Trying mutations in a minibinder against the toxin RelE

The target is the addiction module toxin RelE from Pandoraea.

Target sequence: MNYRRIQWTVEAAGERKRILRDIAERDGNAVRRLNQLFRKSVDRLEIFPEFGPQGDIPGTRHLTVHKNYRVIYKVEEEYVEVLAVHHVRRQDIPMS

Starting minibinder: EPLEERPPFAMARREGDTATLYWFLDGRASQATINAAALEALEGALRVDQRSDDRYVFEPRSSEQLRRAVERALRVNAQ

Modelled complex:
């Protein structure tokens, strides 16, 4: 099985950083927990890149990393590219 | 971090009457098609960290716990 490294676009990395900064202003311990969830969930895509459901945009997939946050990504031949981080309202998500 | 040192984990995607089980153990990635009874056995043996209608993420406490849970599920699947 070929493992694909994770590559973040500048846009997605910026969105993640902004989310973590905003949370740090309210709850510094929450930022550590959320950062660990991002890393754990996304690192698993190195091994199982096609686990996330296909998204509305052809060629993309998504993975819920937290009840309020979802990553949008694309599987390439030699890497997984994280394209965006989206905030998702709890009332709009099926229970997971 | 080298893959063989990463924590074990498992995930499942249900598609109708069967599921695809994915597991990472001892630096190796594996997968198998399993039936509903095997999936239920996994749910009874491992903490489910995340679940949606058709997606499961399992959080084993150790490699040994994961190995035992997967081996049992595969035996159940073979019945």
């Amino acid at each position: 099985m070929n493992y694909r490294r994770i590559q973040w676009t500048v846009e997605a990395a910026g969105e993640r950083k902004r989310i973590l900064r905003d949370i740090a202003e309210r709850d510094g311990n929450a930022v550590r927990r959320l950062n660990q969830l991002f890393r754990k969930s996304v690192d698993r895509l190195e091994i199982f890149p096609e686990f996330g459901p296909q998204g509305d945009i052809p060629g993309t997939r998504h993975l819920t990393v937290h009840k309020n946050y979802r990553v949008i990504y694309k599987v390439e031949e030699e890497y997984v590219e994280v394209l965006a981080v989206h905030h998702v309202r709890r009332q709009d998500i099926p229970m997971s | 971090e080298p893959l063989e040192e990463r924590p074990p984990f498992a995930m499942a995607r249900r598609e109708g009457d069967t599921a695809t089980l994915y597991w990472f153990l001892d630096g190796r990635a594996s997968q198998a098609t399993i039936n509903a009874a095997a999936l239920e056995a996994l749910e009874g043996a491992l903490r489910v960290d995340q679940r949606s209608d058709d997606r499961y993420v399992f959080e084993p406490r150790s490699s040994e716990q994961l190995r035992r849970a997967v081996e049992r599920a595969l035996r159940v699947n073979a019945q």

Every structure and outcome here comes from computational prediction, and none has been confirmed by experiment.

The first trial makes two mutations in the binder, p.Leu42Ile and p.Arg55Gln. One would expect this variant to bind RelE far more tightly than the starting design. Binder position 42, in the first helix, has no steady target contact either way. On the fifth strand, Arg55 lies against the target's Phe51 and Pro53 and hydrogen bonds to the Phe51 backbone. The shorter, neutral Gln55 still touches Phe51 but bonds to the backbone of the target's Thr64.

The binder also shifts, and its Arg13 leaves the target's Glu50 backbone to take over the old contacts of Arg55. That division of labour may explain the gain, though neither mutation is tested alone. Both are carried forward.

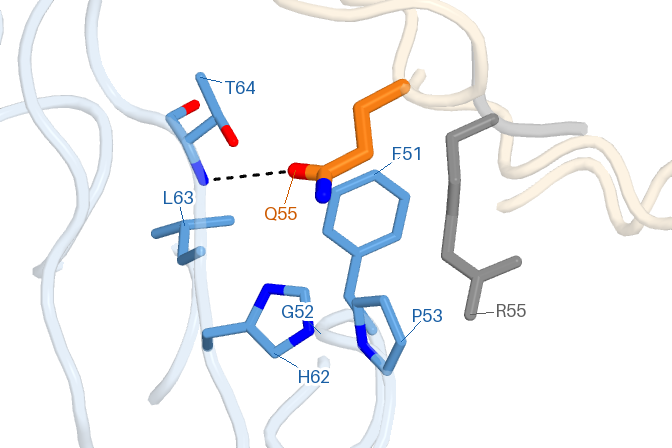
The p.Arg55Gln site, with the old side chain gray, the new one orange, and target residues including Phe51, Pro53 and Thr64 blue. Each close-up shows one of several predicted models, with close polar atoms joined by dashes; some don't hold up in repeat predictions, and the text doesn't count them.

Trial 2 pairs p.Arg6His with p.Arg51Trp. The variant is predicted to bind worse than the best design so far. In a binder loop, Arg6 forms a salt bridge with the target's Glu46, which histidine replaces with a hydrogen bond and some nearby packing. On the binder's fourth strand, Arg51 hydrogen bonds to the target's Ser41 and the backbone of Thr64 and Val65, whereas tryptophan rests against Leu37, His66 and Lys67. The new packing apparently does not repay the combined losses, and the pair is dropped.

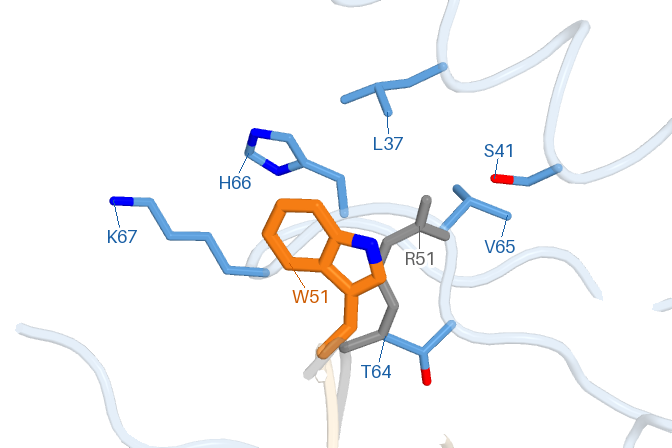
Binder mutation p.Arg51Trp among target residues Leu37, Ser41 and Thr64 to Lys67.

Trial 3 puts p.Phe9Gln and p.Arg13Phe into the first strand. Basically, they push predicted binding sharply downward. The binder's Phe9 sits against the target's Arg44, Ile47 and Phe48, a largely greasy surface that polar glutamine only grazes. Phenylalanine at binder position 13 still meets the target's Phe51 and Pro53, but its ring cannot donate arginine's hydrogen bond. Either loss could matter, and neither mutation stays.

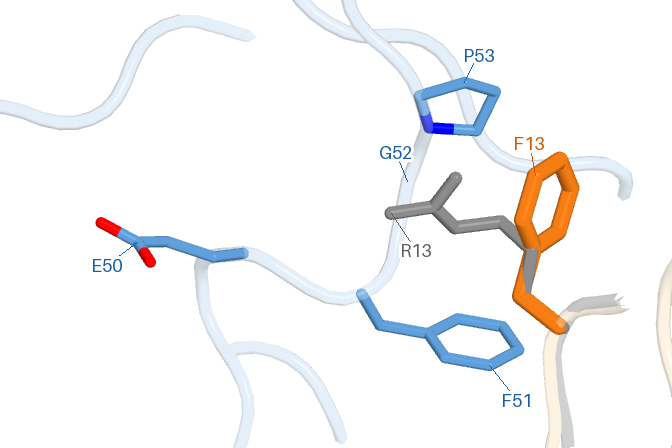
Binder mutation p.Arg13Phe beside target residues Glu50 to Pro53.

Trial 4 tries p.Ala12Ser and p.Arg13Ile on the same strand. One would expect weaker binding than with the best design so far. Binder residue 12 only brushes the target's Phe51, before and after. Isoleucine at 13 preserves the packing against the target's Phe51 and Pro53 but gives up the backbone hydrogen bond, suggesting that nonpolar contact alone serves this spot less well. The pair is set aside.

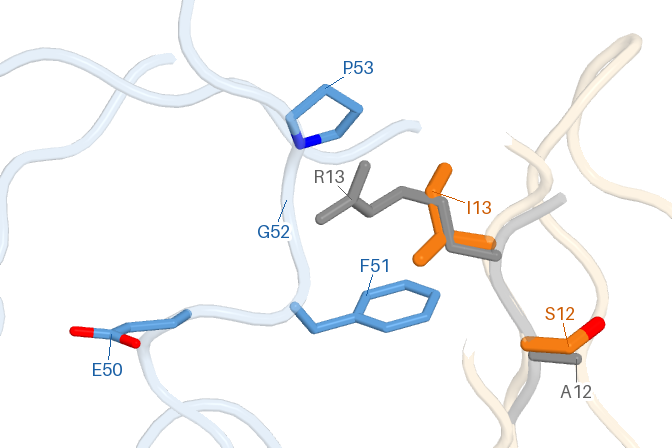
Binder mutations p.Arg13Ile and p.Ala12Ser with target residues Glu50 to Pro53.

Trial 5 combines p.Ala29Tyr and p.Arg51Thr. This variant binds far worse in the prediction and is discarded. On the binder's third strand, Tyr29 keeps alanine's contacts with the target's Met1 and Phe48 and adds Ile47. The binder's short Thr51 hardly reaches the target's Thr64 and Val65 and makes none of arginine's hydrogen bonds. Binder Met11 also slips off the target's Phe48, so the cost may be spread over both sites.

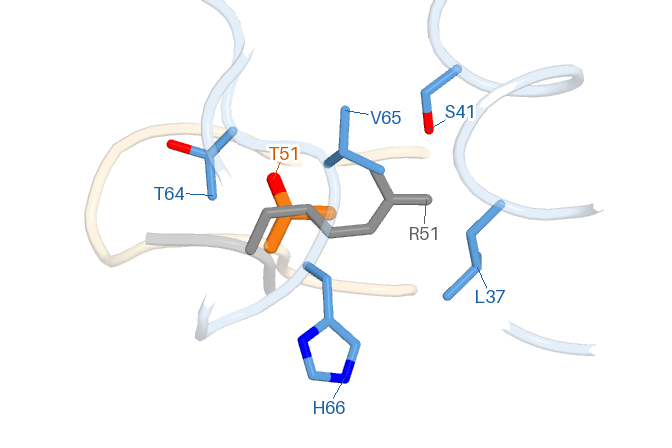
Binder mutation p.Arg51Thr near target residues Ser41, Thr64 and Val65.

Trial 6 brings p.Leu3Pro and p.Tyr22Leu. Basically, the pair lowers predicted binding, so it is not kept. Binder loop residue 3 still touches the target's Tyr3, and residue 22, on the binder's second strand, still touches the target's Phe48 and Phe51. An aromatic ring may fit those phenylalanines better than leucine does, but the contacts themselves do not explain the decline.

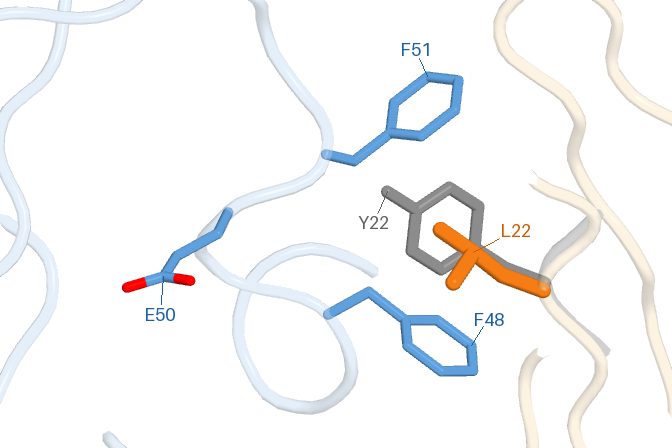
Binder mutation p.Tyr22Leu with target residues Phe48, Glu50 and Phe51.

Trial 7 joins p.Arg13Ile to p.Tyr22Phe. One would expect this variant to hold RelE more weakly than the best design so far. Phenylalanine lacks only tyrosine's hydroxyl and retains its contacts with the target's Phe48 and Phe51. As in trial 4, binder Ile13 cannot bond to the target's Phe51 backbone, and binder Ala29 loses the target's Met1. The repetition points toward position 13 without isolating it, and both mutations are dropped.

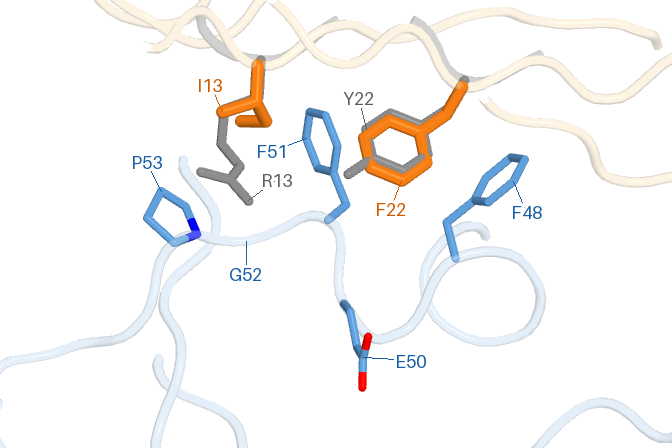
Binder mutations p.Arg13Ile and p.Tyr22Phe near target residues Phe48, Phe51 and Pro53.

Trial 8 tests p.Phe9Trp with p.Arg51Leu. The variant is computed to bind far worse and goes no further. The binder's Trp9 covers the same target residues as phenylalanine did. Its Leu51 touches the target's Thr64 but has no polar group for hydrogen bonding, and neighbouring binder Ser52 loses contact with Thr64. The cause could be that thinner contact, the bulkier ring at position 9, or both.

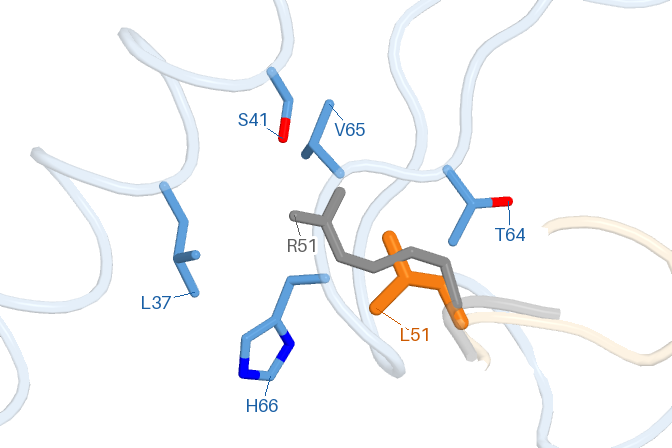
Binder mutation p.Arg51Leu beside target residues Ser41, Thr64 and Val65.

Trial 9 introduces p.Met11Tyr and p.Phe24Tyr, on the first and second strands. In short, they move predicted binding downward. The binder's flexible Met11 reaches the target's Arg44, Phe48 and Phe51, while the stiffer tyrosine misses Phe48. Binder Tyr24 keeps the target's Ile47 and picks up Phe48. With contacts gained and lost elsewhere too, there is no clear explanation. Neither mutation is retained.

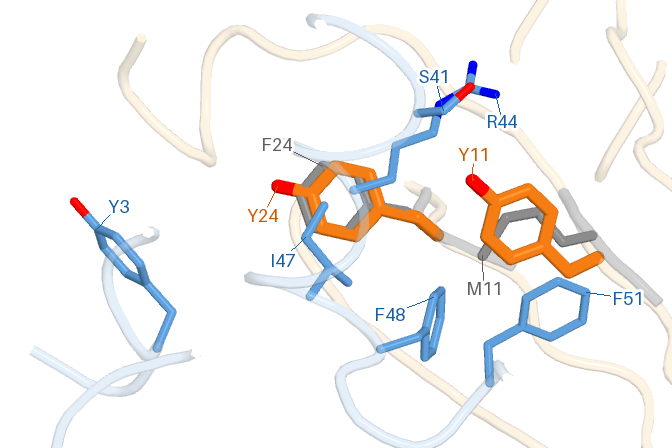
Binder mutations p.Met11Tyr and p.Phe24Tyr with target residues Arg44, Ile47, Phe48 and Phe51.

Trial 10 makes p.Pro2Asp and p.Arg51Pro. One would expect binding about as tight as that of the best design so far, which stays in place. Binder loop residue 2 has no lasting target contact in either form. Proline at 51 loses all of arginine's hydrogen bonds but still lies against the target's Thr64, as binder Gln55 now does too. Proline's rigidity or the new aspartate might compensate. In any case, those hydrogen bonds appear dispensable in this setting.

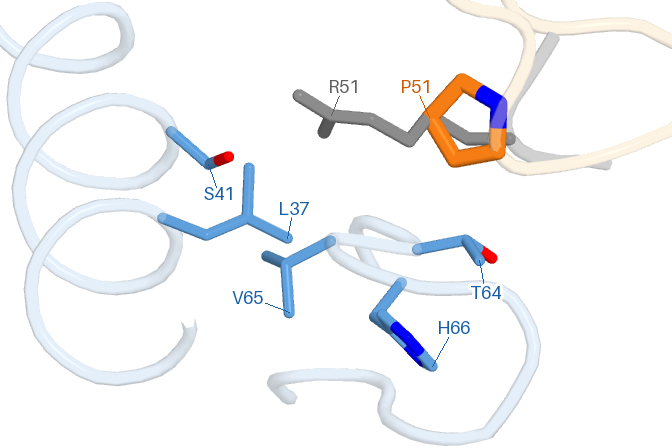
Binder mutation p.Arg51Pro near target residues Ser41, Thr64 and Val65.

Trial 11 combines p.Tyr22Phe with p.Arg51Lys. The variant is modelled as binding worse and is left behind. Binder Phe22 again stays against the target's Phe48 and Phe51. Lysine preserves the positive charge at binder position 51 but finds no steady partner, while binder Met11 and Ala29 lose the target's Phe48 and Met1, respectively. Charge alone seems insufficient to hold this side chain on the target, though the missing tyrosine hydroxyl may also count.

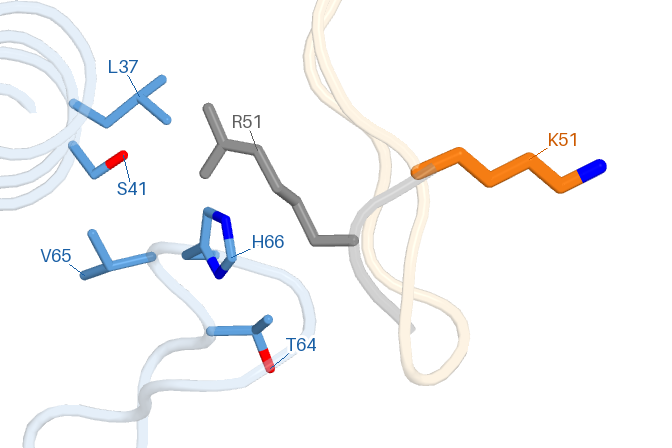
Binder mutation p.Arg51Lys with target residues Ser41, Thr64 and Val65.

Trial 12 pairs p.Arg6Leu with p.Arg51Lys. Basically, these send predicted binding steeply downward. Binder Leu6 touches the target's Ile47 but cannot form the salt bridge with Glu46. This time binder Lys51 does reach the target's Thr64 and the Val65 backbone, although binder Ser52 loses Thr64. A larger drop despite a better engaged lysine suggests that the salt bridge matters. The pair is discarded.

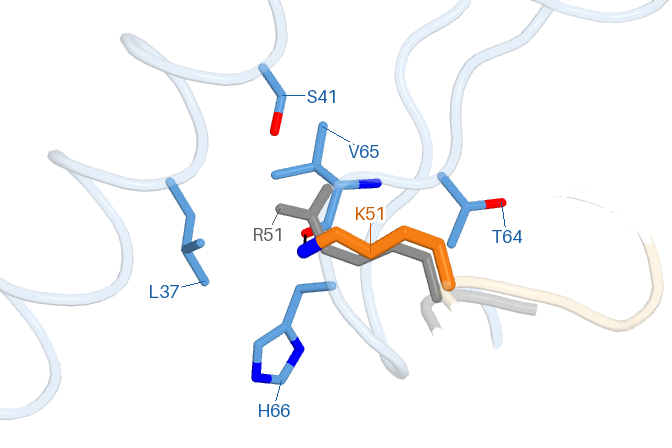
Binder mutation p.Arg51Lys among target residues Leu37, Ser41 and Thr64 to His66.

Trial 13 tries p.Arg6Leu alongside p.Phe24Asn. One would expect far weaker binding than with the best design so far. The salt bridge to the target's Glu46 disappears again, and small, polar asparagine only skims the target's Ile47, where the binder's Phe24 ring rested. Binder Glu59 also loses its salt bridge to the target's Arg44. Giving up charge pairing and hydrophobic contact together plausibly explains the result, and neither mutation stays.

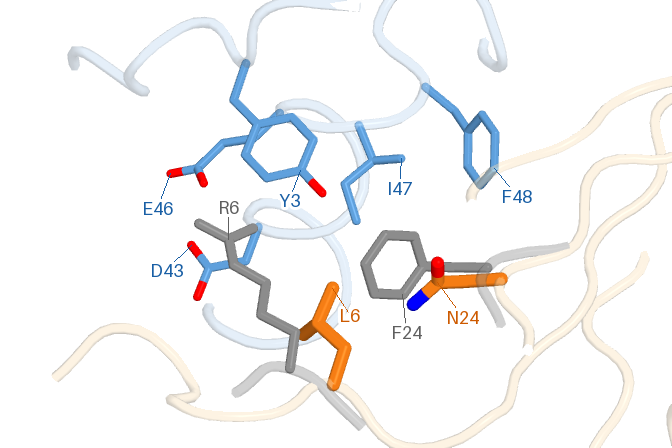
Binder mutations p.Arg6Leu and p.Phe24Asn beside target residues Glu46, Ile47 and Phe48.

Trial 14 changes the fifth strand with p.Gln55Asn and p.Tyr56Met. The variant is predicted to bind far worse and is dropped. Asparagine is one carbon shorter than glutamine, and it keeps the target's Phe51 but misses the Thr64 backbone. Binder Arg51 also loses its bonds to the target's Ser41 and Val65. Since binder residue 56 scarcely meets RelE either way, lost reach at 55 is a reasonable inference, though removing the tyrosine could disturb the binder's own fold.

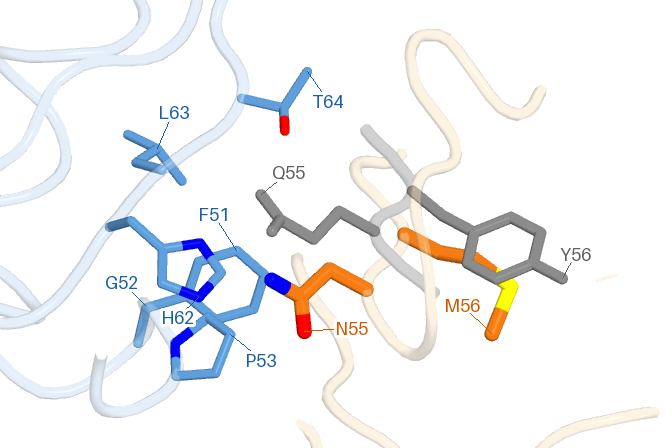
Binder mutations p.Gln55Asn and p.Tyr56Met near target residues Phe51, Pro53 and Thr64.

Trial 15 tests p.Tyr22Leu and p.Asp54Leu. Put simply, they pull predicted binding down. Binder Leu22 still contacts the target's Phe48 and Phe51. In a binder loop, residue 54 loses its faint touch on the target's Pro53, and binder Ser52 comes away from the target's Thr64. Like trial 6, this fits a preference for tyrosine at 22 without proving it. The pair is not kept.

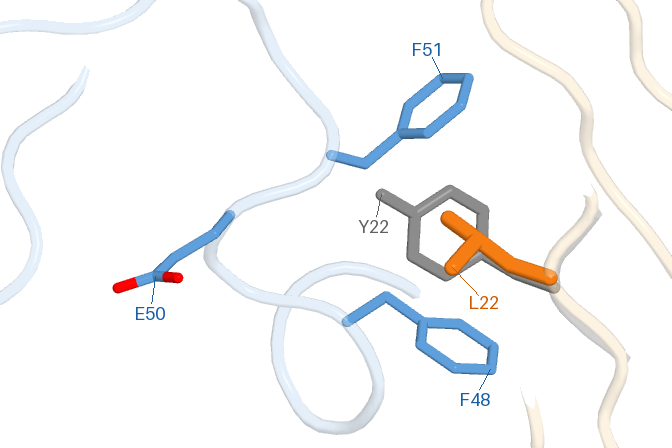
Binder mutation p.Tyr22Leu beside target residues Phe48, Glu50 and Phe51.

Trial 16 brings p.Leu3Val and p.Ala29Pro. One would expect this variant to bind more tightly than the best design so far. Binder Val3 keeps the target's Tyr3 and adds Ile47, while binder Pro29 trades the target's Met1 for Ile47 and retains Phe48. Binder Arg6 also gains a hydrogen bond to the target's Asp43 backbone. Compact nonpolar side chains gathering around Ile47 may explain the improvement, although their separate shares are unknown. Both are carried forward.

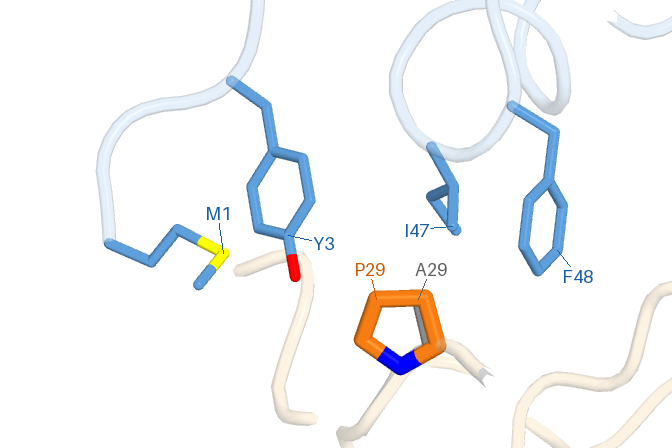
Binder mutation p.Ala29Pro with target residues Met1, Tyr3, Ile47 and Phe48.

The best design overall carries p.Leu3Val, p.Ala29Pro, p.Leu42Ile and p.Arg55Gln. It is predicted to bind far better than the starting design, and its interface is modelled with confidence.

Final sequence: EPVEERPPFAMARREGDTATLYWFLDGRPSQATINAAALEAIEGALRVDQRSDDQYVFEPRSSEQLRRAVERALRVNAQ

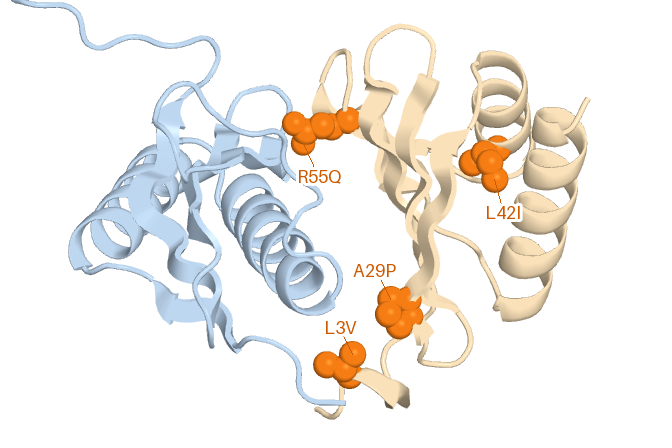
The whole final complex, with RelE pale blue, the binder pale orange, and side chains that differ from the start as orange spheres.

The predictions favor a binder that covers RelE's Ile47, Phe48 and Phe51 with hydrophobic side chains. On the binder, that means aromatic Phe9, Tyr22 and Phe24, flexible Met11, and compact Val3 and Pro29. Variants with polar amides at 9 or 24 fare far worse, and those with larger residues at 9 or 11, or replacements for Tyr22, also lose ground. Because every mutation comes with a partner, these individual preferences remain inferences.

Around that patch, the predictions favor long polar side chains. Binder Arg6 pairs with the target's Glu46, and binder Glu59, never itself mutated, pairs with the target's Lys40 and Arg44. Binder Arg13 and Gln55 hydrogen bond to the target backbone at Phe51 and Thr64, respectively. Binder Arg51 and Ser52 lie against the target's Thor64, and of the variants that replace Arg51, only the one with proline holds level. For predicted binding, the changes to avoid are removing the charge at binder position 6, making 13 purely hydrophobic, and shortening the glutamine at 55.